# Side-chain preferences of a nanobody against a cell wall-binding protein

The surface that this nanobody covers on its target, a cell wall-binding protein, is built from short strands and the loops between them. Tyrosines and a tryptophan offer broad rings for packing, while nearby aspartates and a glutamate offer partners for hydrogen bonds and salt bridges. All structures and binding effects described here are computed, and none has been measured.

Target sequence: MSARWIYTQEGQAAFYQEGDSVYTVNGAYAYWVDSGWWYRVPDGQASYYVADTWVYTPNGKSSFYYDS

Starting nanobody: EVQLVESGGGLVQPGGSLRLSCAASGRSLSRYTMAWYRQAPGKGRELVAGITTRGSTHYADSVKGRFTISRDNAKNTLYLQMNSLRPEDTAVYYCAAVYGHPSGPLLTDETYYAYWGQGTLVTVSS

Predicted complex (target, then binder):
């Protein structure tokens, strides 16, 4: 199981994803990915959506991107 | 907010059976990974069984073949059917929940579970 790293627009590592689970760089379980959305842990609030390799707020502001 | 309340514990003779229930309120369990943990006196808390959002189950080796975890989403309730009980099964049993699920190796790590019940005591004794 390999991790996919996720960066801020400035290129700083912010998260990594293993399977459907998104962790902060310190290993805290922060989001669960389901059907193209990041849902916040622990309350399940839909927080970001994924299009191509980019991660957006619900109103379309780009926030993060996945490493290729 | 998820609140969890366990029930069904009690005194039972070796070889007997009990069914534990965990009633959840606040949110539907369907998007949560659920687990039963137990803690015997003087021991650390250990995983007994887990069930993911997708229905996959996992059991501690010590209970495989004797215990069955299940859930009823319509009743928002998690169950643990315990058969062929042994004195070693004596413990307080806890229901736990986490939204979605952590990665496979981390499913047994209690620190990822955000919500916990207060526990129900099971005593297996003649």
């Amino acid at each position: 199981m390999s991790a996919r790293w996720i960066y801020t627009q400035e290129g700083q590592a912010a998260f990594y994803q293993e399977g459907d689970s998104v962790y902060t760089v310190n290993g805290a379980y922060a989001y669960w990915v389901d059907s193209g959305w990041w849902y916040r842990v622990p309350d399940g609030q839909a927080s970001y959506y994924v299009a191509d390799t980019w991660v957006y707020t619900p109103n379309g502001k780009s926030s993060f991107y996945y490493d290729s | 907010e998820v609140q969890l309340v366990e029930s069904g514990g009690g005194l039972v003779q070796p070889g007997g059976s009990l069914r534990l229930s965990c009633a959840a309120s606040g949110r539907s369990l369907s998007r949560y990974t659920m687990a039963w943990y137990r803690q015997a006196p003087g021991k650390g808390r250990e995983l007994v069984a887990g069930i993911t959002t997708r229905g996959s189950t996992h059991y501690a080796d010590s209970v495989k073949g004797r215990f069955t975890i299940s859930r009823d989403n319509a009743k928002n309730t998690l169950y643990l059917q315990m058969n062929s009980l042994r004195p070693e099964d004596t413990a307080v049993y806890y229901c736990a929940a986490v939204y979605g699920h952590p990665s496979g190796p981390l499913l047994t790590d209690e620190t990822y579970y955000a919500y916990w019940g207060q526990g129900t005591l099971v005593t297996v004794s003649s």

At the start, the binder's third complementarity-determining loop, CDR3, supplies most contacts. Its Tyr99 lies against target Trp32, Tyr39, Pro42 and Gly44, while its Val98, Pro102 and Tyr112 gather around target Tyr29. Arg31 in CDR1 and Arg54 in CDR2 form salt bridges with target Asp34 and Asp20, respectively. Each mutant is made from, and compared with, the best design so far, called the template. Residues belong to the binder unless marked as the target's.

1. Swapping Tyr32 to Leu, Pro102 to Arg and Leu106 to Gly makes predicted affinity fall. In the template, CDR3 residues Pro102 and Leu106 rest on target Tyr29 and Tyr23, while Tyr32 in CDR1 only grazes the surface. The mutant cannot be placed reliably. Lost nonpolar packing is a plausible cause, although the swaps cannot be judged separately.

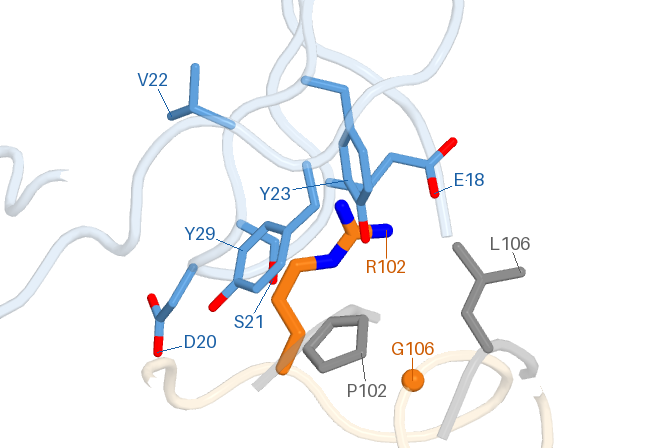
Pro102 to Arg and Leu106 to Gly near target Tyr23 and Tyr29, with old side chains gray, new ones orange and target residues blue. Here and below, any dashes link polar atoms that lie close in one sampled model; the text follows the consensus of the predictions, so the two can differ.

2. With Thr53 to Val, His101 to Trp and Leu106 to Arg, predicted affinity rises. Val53 keeps the packing on target Trp32, and Trp101 keeps the backbone hydrogen bonds to target Ser21 and Tyr29. Arg106 still lies on target Tyr23 but adds a salt bridge to target Glu18 and a hydrogen bond to target Tyr16. Its nonpolar stem and charged tip may explain the gain, though no swap is isolated. All three enter the template.

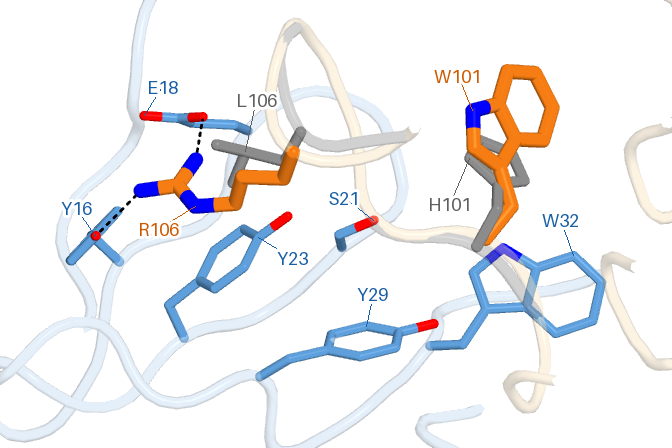
His101 to Trp and Leu106 to Arg beside target Tyr16, Glu18, Tyr23 and Tyr29.

3. The mutant combining Arg54 to Tyr with Pro102 to Val ranks far worse. It gives up an arginine that now bridges target Asp20 and Asp34, along with a rigid proline against target Tyr29. No dependable complex emerges, so the contacts cannot show which change matters.

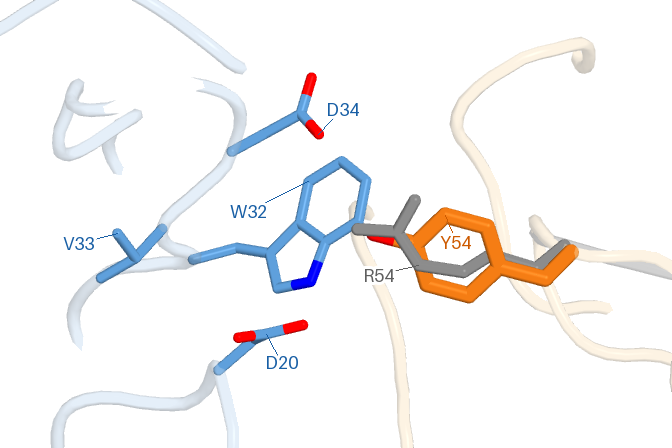
Arg54 to Tyr near target Asp20, Trp32 and Asp34.

4. Pairing Arg54 to Tyr with Tyr112 to Met leaves predicted affinity about the same. Tyr54 trades the salt bridges for hydrogen bonds to target Asp20 and Trp32 and packing on the latter, while Trp101 gains contact with target Gly19 and Asp20. Met112, however, loses the tyrosine's hydrogen bond to the backbone of target Gly27 and hardly reaches target Tyr29. Gains and losses may cancel, and the template is kept.

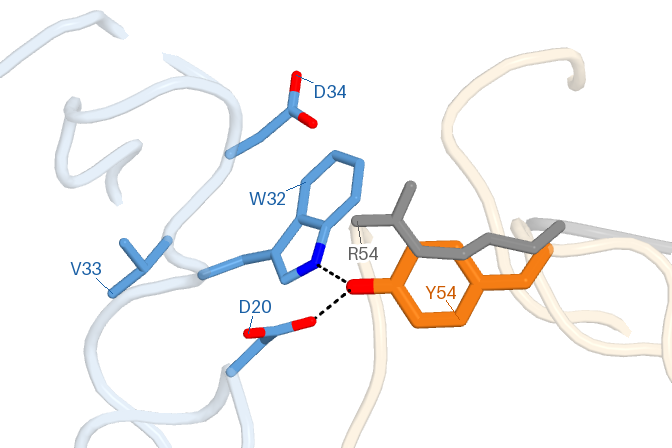
Arg54 to Tyr with target Asp20, Trp32, Val33 and Asp34.

5. After Arg31 to Tyr and Tyr99 to Ser, predicted binding is much weaker. Arg31 had paired with target Asp34 and leaned on target Trp32, and Tyr99 had spanned target Trp32, Tyr39, Pro42 and Gly44. Tyrosine lacks the charge for the first role and serine the bulk for the second, which may be why no convincing bound arrangement is found.

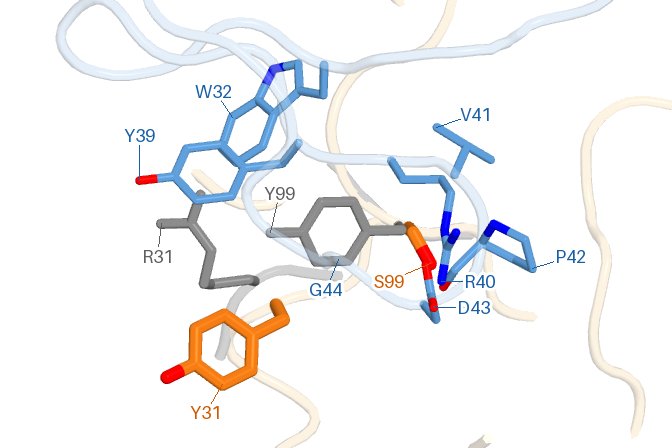
Tyr99 to Ser and Arg31 to Tyr around target Trp32, Tyr39 and Pro42.

6. The predicted effect of Arg31 to Leu with Arg106 to Asp is strongly negative. The swaps remove the salt-bridge partners of target Asp34 and Glu18, and Asp106 would bring a negative charge toward that glutamate. The mutant's position is uncertain, so repulsion remains an inference.

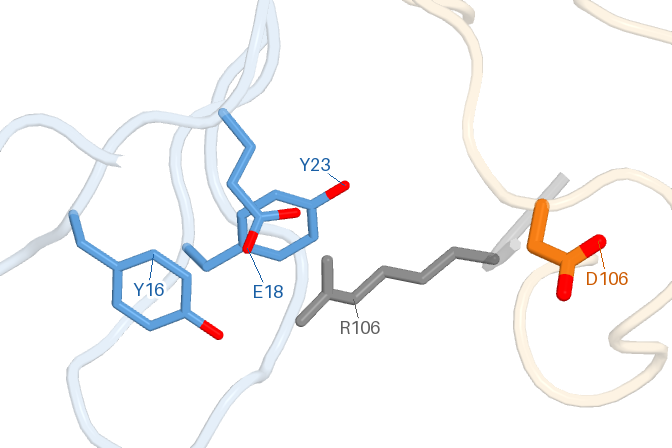
Arg106 to Asp beside target Tyr16, Glu18 and Tyr23.

7. Predicted affinity increases with Arg54 to Tyr and Trp101 to His. In place of salt bridges to target Asp20 and Asp34, Tyr54 hydrogen-bonds to target Asp20 and Trp32 and packs against the tryptophan. A ring bearing a hydroxyl seems suited to this partly acidic, partly aromatic patch. His101 preserves the backbone bonds to target Ser21 and Tyr29. The credit belongs to the pair, and both are carried forward.

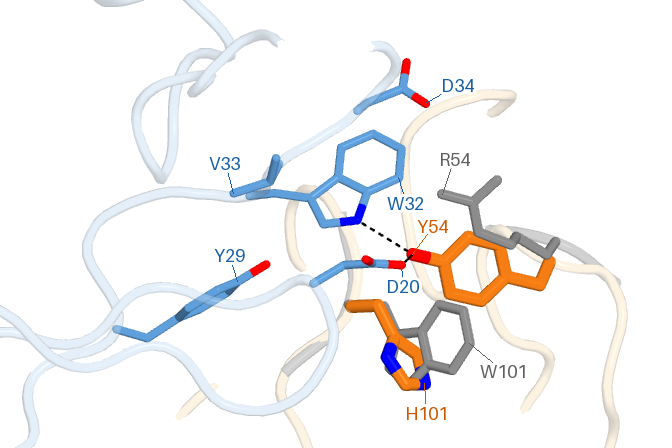
Arg54 to Tyr and Trp101 to His near target Asp20, Tyr29 and Trp32.

8. Three CDR3 swaps, Tyr99 to Phe, Pro102 to Arg and Ser103 to Pro, make predicted affinity fall sharply. Ser103 had hydrogen-bonded to target Glu18 and Tyr23, and proline has neither a hydroxyl nor a backbone amide hydrogen to donate. Pro102's packing on target Tyr29 is also at risk. Without a trustworthy model of the complex, the cause stays open.

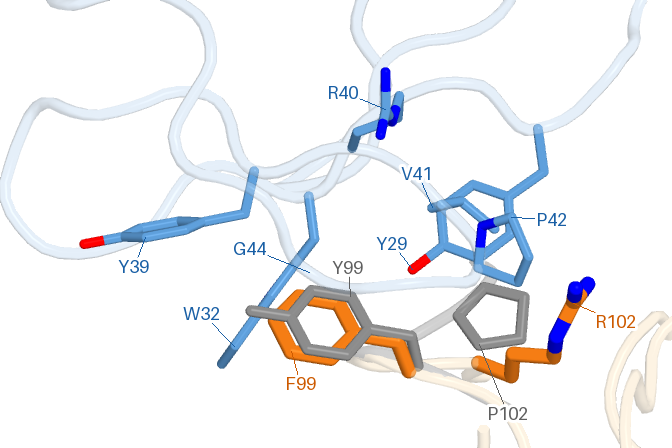
Tyr99 to Phe and Pro102 to Arg near target Tyr29, Trp32 and Tyr39.

9. The mutant with His101 to Trp, Pro102 to Val and Tyr112 to Met ranks better. Trp101 retains the backbone bonds and spreads over target Met1, Gly19, Asp20, Ser21 and Trp32. Val102 stays on target Tyr29, while Met112 reaches both that ring and target Tyr23. Arg106 gains a hydrogen bond to target Tyr23, although Ser103 loses its bonds to target Glu18 and Tyr23. Broader packing appears to outweigh this loss, and the mutant becomes the template. It differs from mutant 3 only by Met112 and from mutant 4 only by Val102, suggesting that these two residues work together.

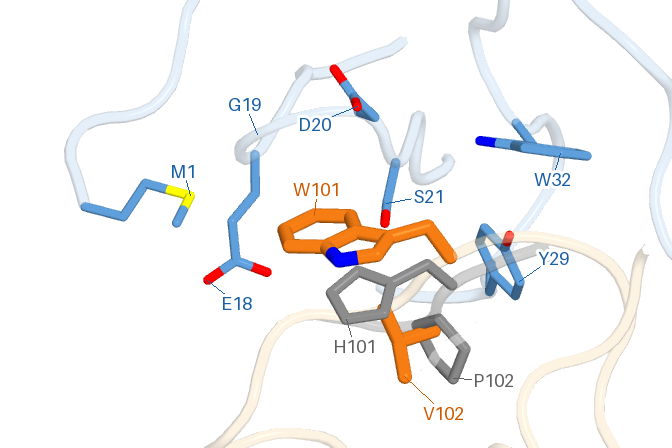
His101 to Trp and Pro102 to Val among target Met1, Gly19, Asp20, Ser21, Tyr29 and Trp32.

10. With Trp101 to His, Val102 to Ile and Ser103 to Lys, predicted affinity decreases steeply. His101 keeps the backbone bonds and touches target Trp32 but gives up the rest of the tryptophan's packing. Ile102 still meets target Tyr29, and Lys103 lies against target Glu18 without a salt bridge. The smaller ring may contribute, but histidine served in earlier templates, so any cost probably depends on its neighbours.

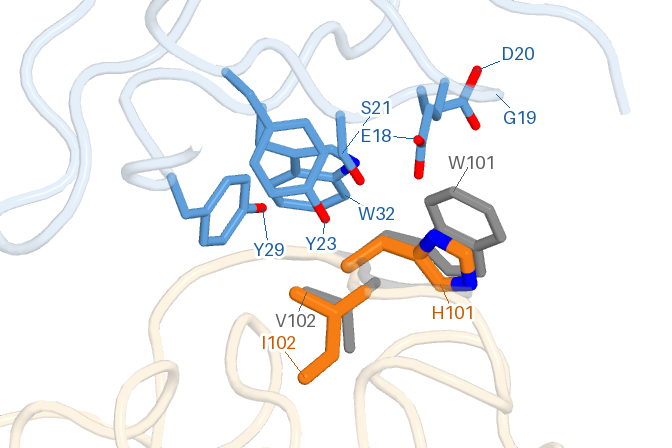
Trp101 to His and Val102 to Ile beside target Gly19, Asp20, Ser21 and Tyr29.

11. Swapping Trp101 to Arg and Met112 to Glu has a large negative predicted effect. Charged groups replace both the broad ring beside target Ser21 and Trp32 and the nonpolar chain on target Tyr23 and Tyr29. Burying charge there is probably costly, though the mutant has no well-defined placement to confirm it.

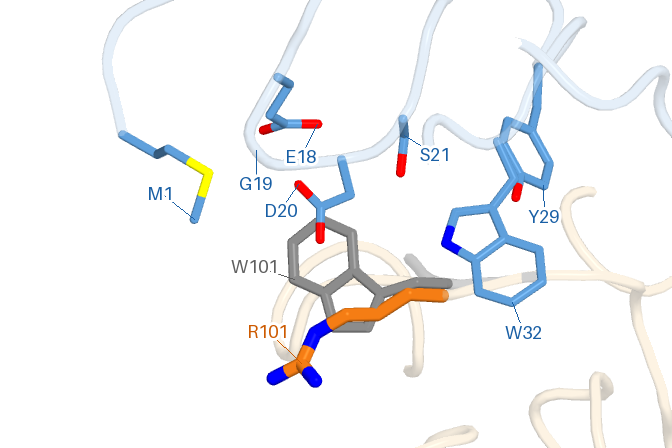
Trp101 to Arg near target Glu18, Asp20, Ser21 and Trp32.

12. Leu29 to Ile in CDR1 and Thr108 to Arg in CDR3 leave the ranking essentially unchanged. Neither position holds a lasting contact with the target before or after, which fits the neutral result. Neither swap is retained.

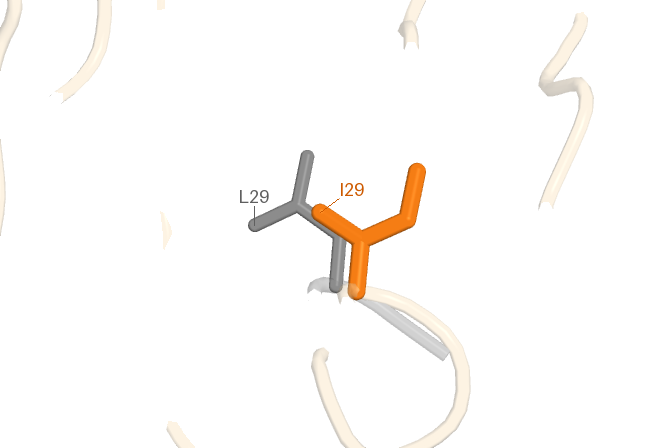
Leu29 to Ile, with no target residue close enough to be drawn.

13. Predicted binding is far weaker after Tyr32 to Pro, Tyr54 to Asn and Arg106 to Gly. Asparagine lacks the ring that covered target Asp20 and Trp32, and glycine has no side chain to offer target Glu18 or Tyr23. Tyr32 only brushed target Pro42, but proline could distort CDR1. Any of these might explain why the binder finds no clear position.

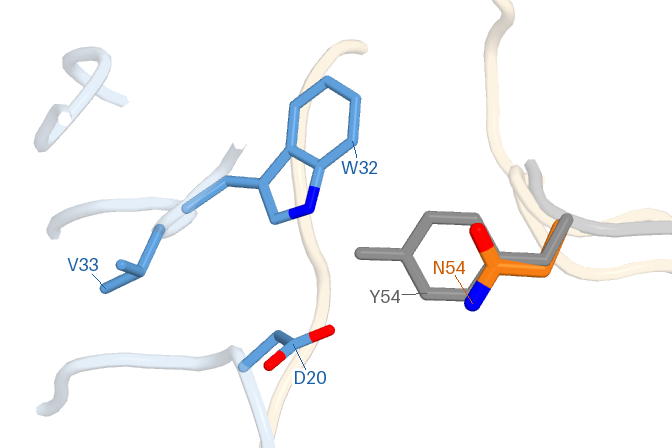
Tyr54 to Asn beside target Asp20, Trp32 and Val33.

14. Combining Tyr99 to Phe, Trp101 to Pro and Val102 to Pro gives a mutant that ranks much worse. Phe99 keeps the tyrosine's contacts and adds target Val41, and Pro102 stays on target Tyr29. Pro101, with no amide hydrogen, loses the backbone bond to target Tyr29 as well as most of the tryptophan's packing, and Met112 leaves target Tyr23. These losses plausibly outweigh the hydrogen bonds that Ser103 recovers.

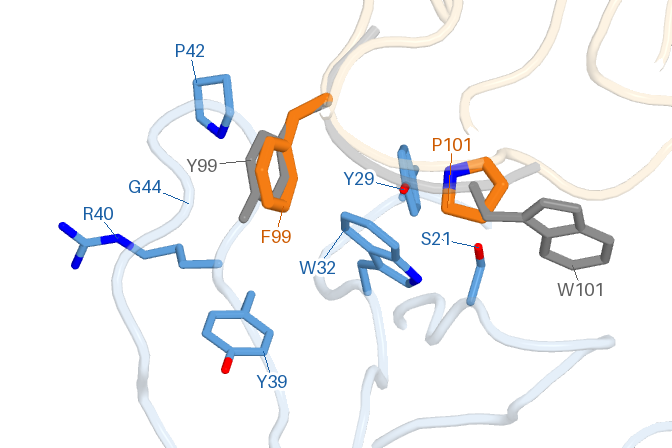
Tyr99 to Phe and Trp101 to Pro with target Ser21, Tyr29, Trp32 and Tyr39.

15. For Tyr32 to Leu with Tyr99 to Phe, predicted affinity falls markedly. Tyr32 made only glancing contact with target Pro42, and phenylalanine retains the ring that lay on target Trp32 and Tyr39, yet no reliable complex is obtained. The old contacts do not explain so large an effect.

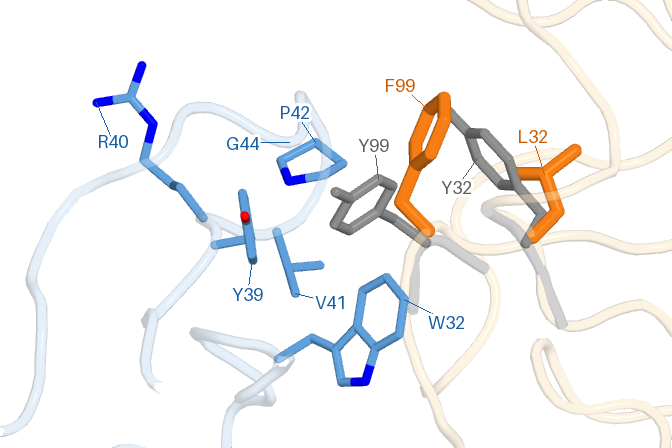
Tyr99 to Phe and Tyr32 to Leu near target Trp32, Tyr39 and Pro42.

16. Gly100 to Phe and Tyr115 to Phe, both in CDR3, greatly decrease predicted affinity. Gly100 skims target Tyr29 and Trp32, and Tyr115 scarcely meets target Pro42. The mutant's binding geometry is unresolved, but a bulky ring between Tyr99 and Trp101 could crowd a closely fitted stretch of the loop.

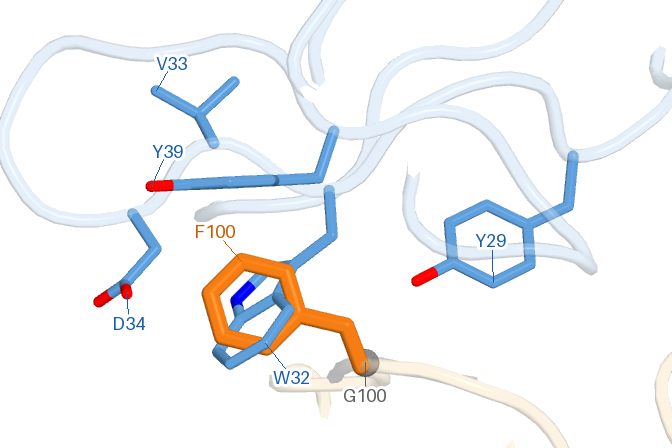
Gly100 to Phe beside target Tyr29, Trp32 and Tyr39.

17. At the same positions, Gly100 to Asn and Tyr115 to Gln make predicted binding much weaker. Again only light contacts are at stake, and again the binder cannot be placed with confidence. The loop may need glycine's small size or backbone freedom, although both mutants also remove Tyr115.

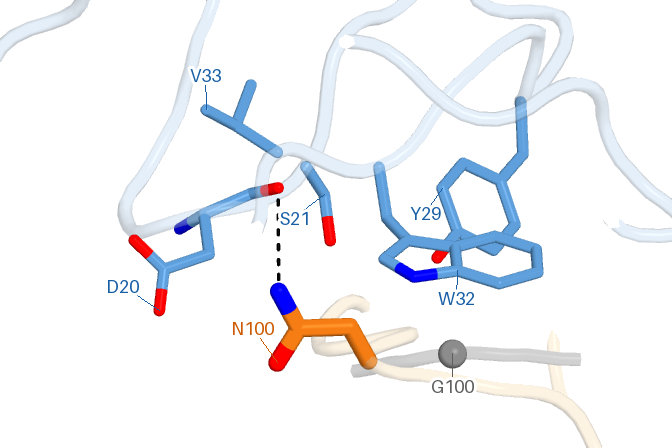
Gly100 to Asn near target Asp20, Ser21, Tyr29 and Trp32.

18. The predicted effect of Tyr54 to Arg, Tyr99 to Phe and Val102 to Pro is strongly negative. Arg54 restores salt bridges to target Asp20 and Asp34 but abandons target Trp32. Phe99 and Pro102 keep their predecessors' contacts, while Trp101 stops packing on target Gly19, Asp20 and Ser21. Reduced aromatic packing may be responsible, and gains elsewhere, including a hydrogen bond from Ser103 to target Glu18, do not compensate.

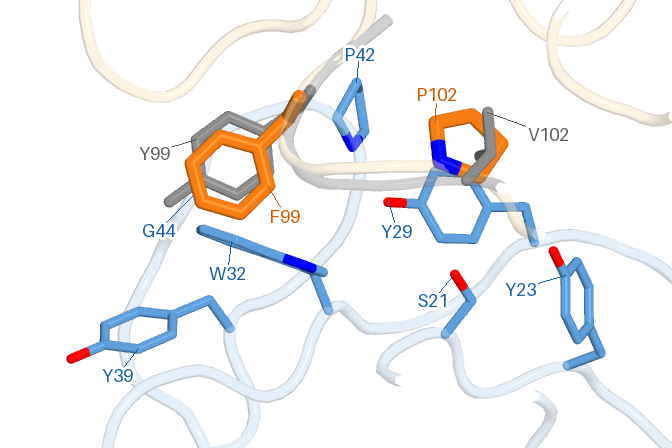
Tyr99 to Phe and Val102 to Pro around target Tyr29, Trp32 and Tyr39.

19. With Val98 to Glu, Tyr99 to Ile and Arg106 to Met, the mutant ranks far worse. A charge replaces the nonpolar contact with target Tyr29, a branched chain replaces the ring against target Trp32 and Tyr39, and target Glu18 loses its salt-bridge partner. Each could hurt, but no credible bound structure is available to distinguish them.

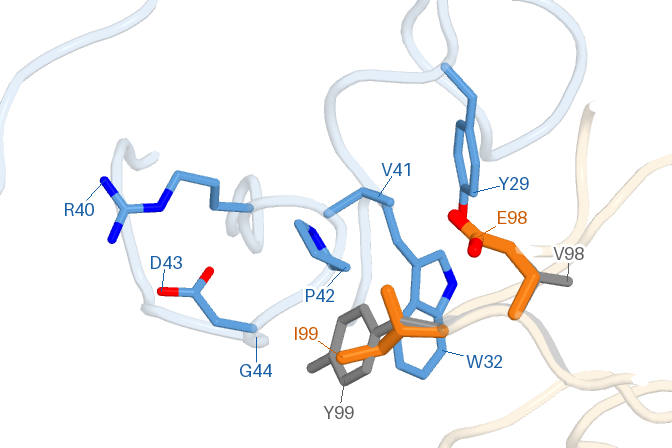
Tyr99 to Ile and Val98 to Glu near target Tyr29, Trp32 and Pro42.

The best design overall is mutant 9, which carries Thr53 to Val, Arg54 to Tyr, His101 to Trp, Pro102 to Val, Leu106 to Arg and Tyr112 to Met. It ranks far better than the start, and its interface is predicted with moderate confidence.

Final nanobody: EVQLVESGGGLVQPGGSLRLSCAASGRSLSRYTMAWYRQAPGKGRELVAGITVYGSTHYADSVKGRFTISRDNAKNTLYLQMNSLRPEDTAVYYCAAVYGWVSGPRLTDETMYAYWGQGTLVTVSS

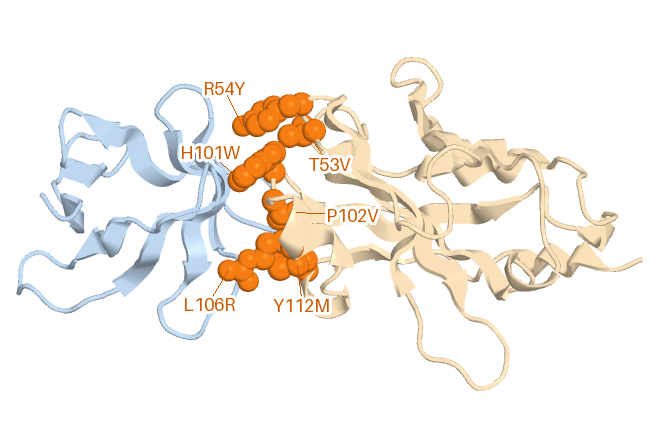
The whole final complex, with the target pale blue, the binder pale orange and side chains that differ from the start as orange spheres.

For this target, the predictions favor a binder that surrounds target Trp32 with aromatic side chains: Tyr54, which also hydrogen-bonds to target Asp20, Tyr99, which extends to target Tyr39 and Pro42, and Trp101, which covers target Gly19 to Ser21. They favor nonpolar Val98, Val102 and Met112 against target Tyr29, the last two as a pair. Arginine suits positions 31 and 106, where it can lie on a target ring while pairing with target Asp34 or Glu18.

The cautions are less certain because every mutant combines swaps. The predictions disfavor removing those two arginines, placing acids at 98, 106 or 112, putting proline or arginine at 101, and enlarging Gly100. Every mutant that replaces binder Tyr32 or Tyr99 also ranks worse, even with phenylalanine at 99, so both tyrosines are best kept.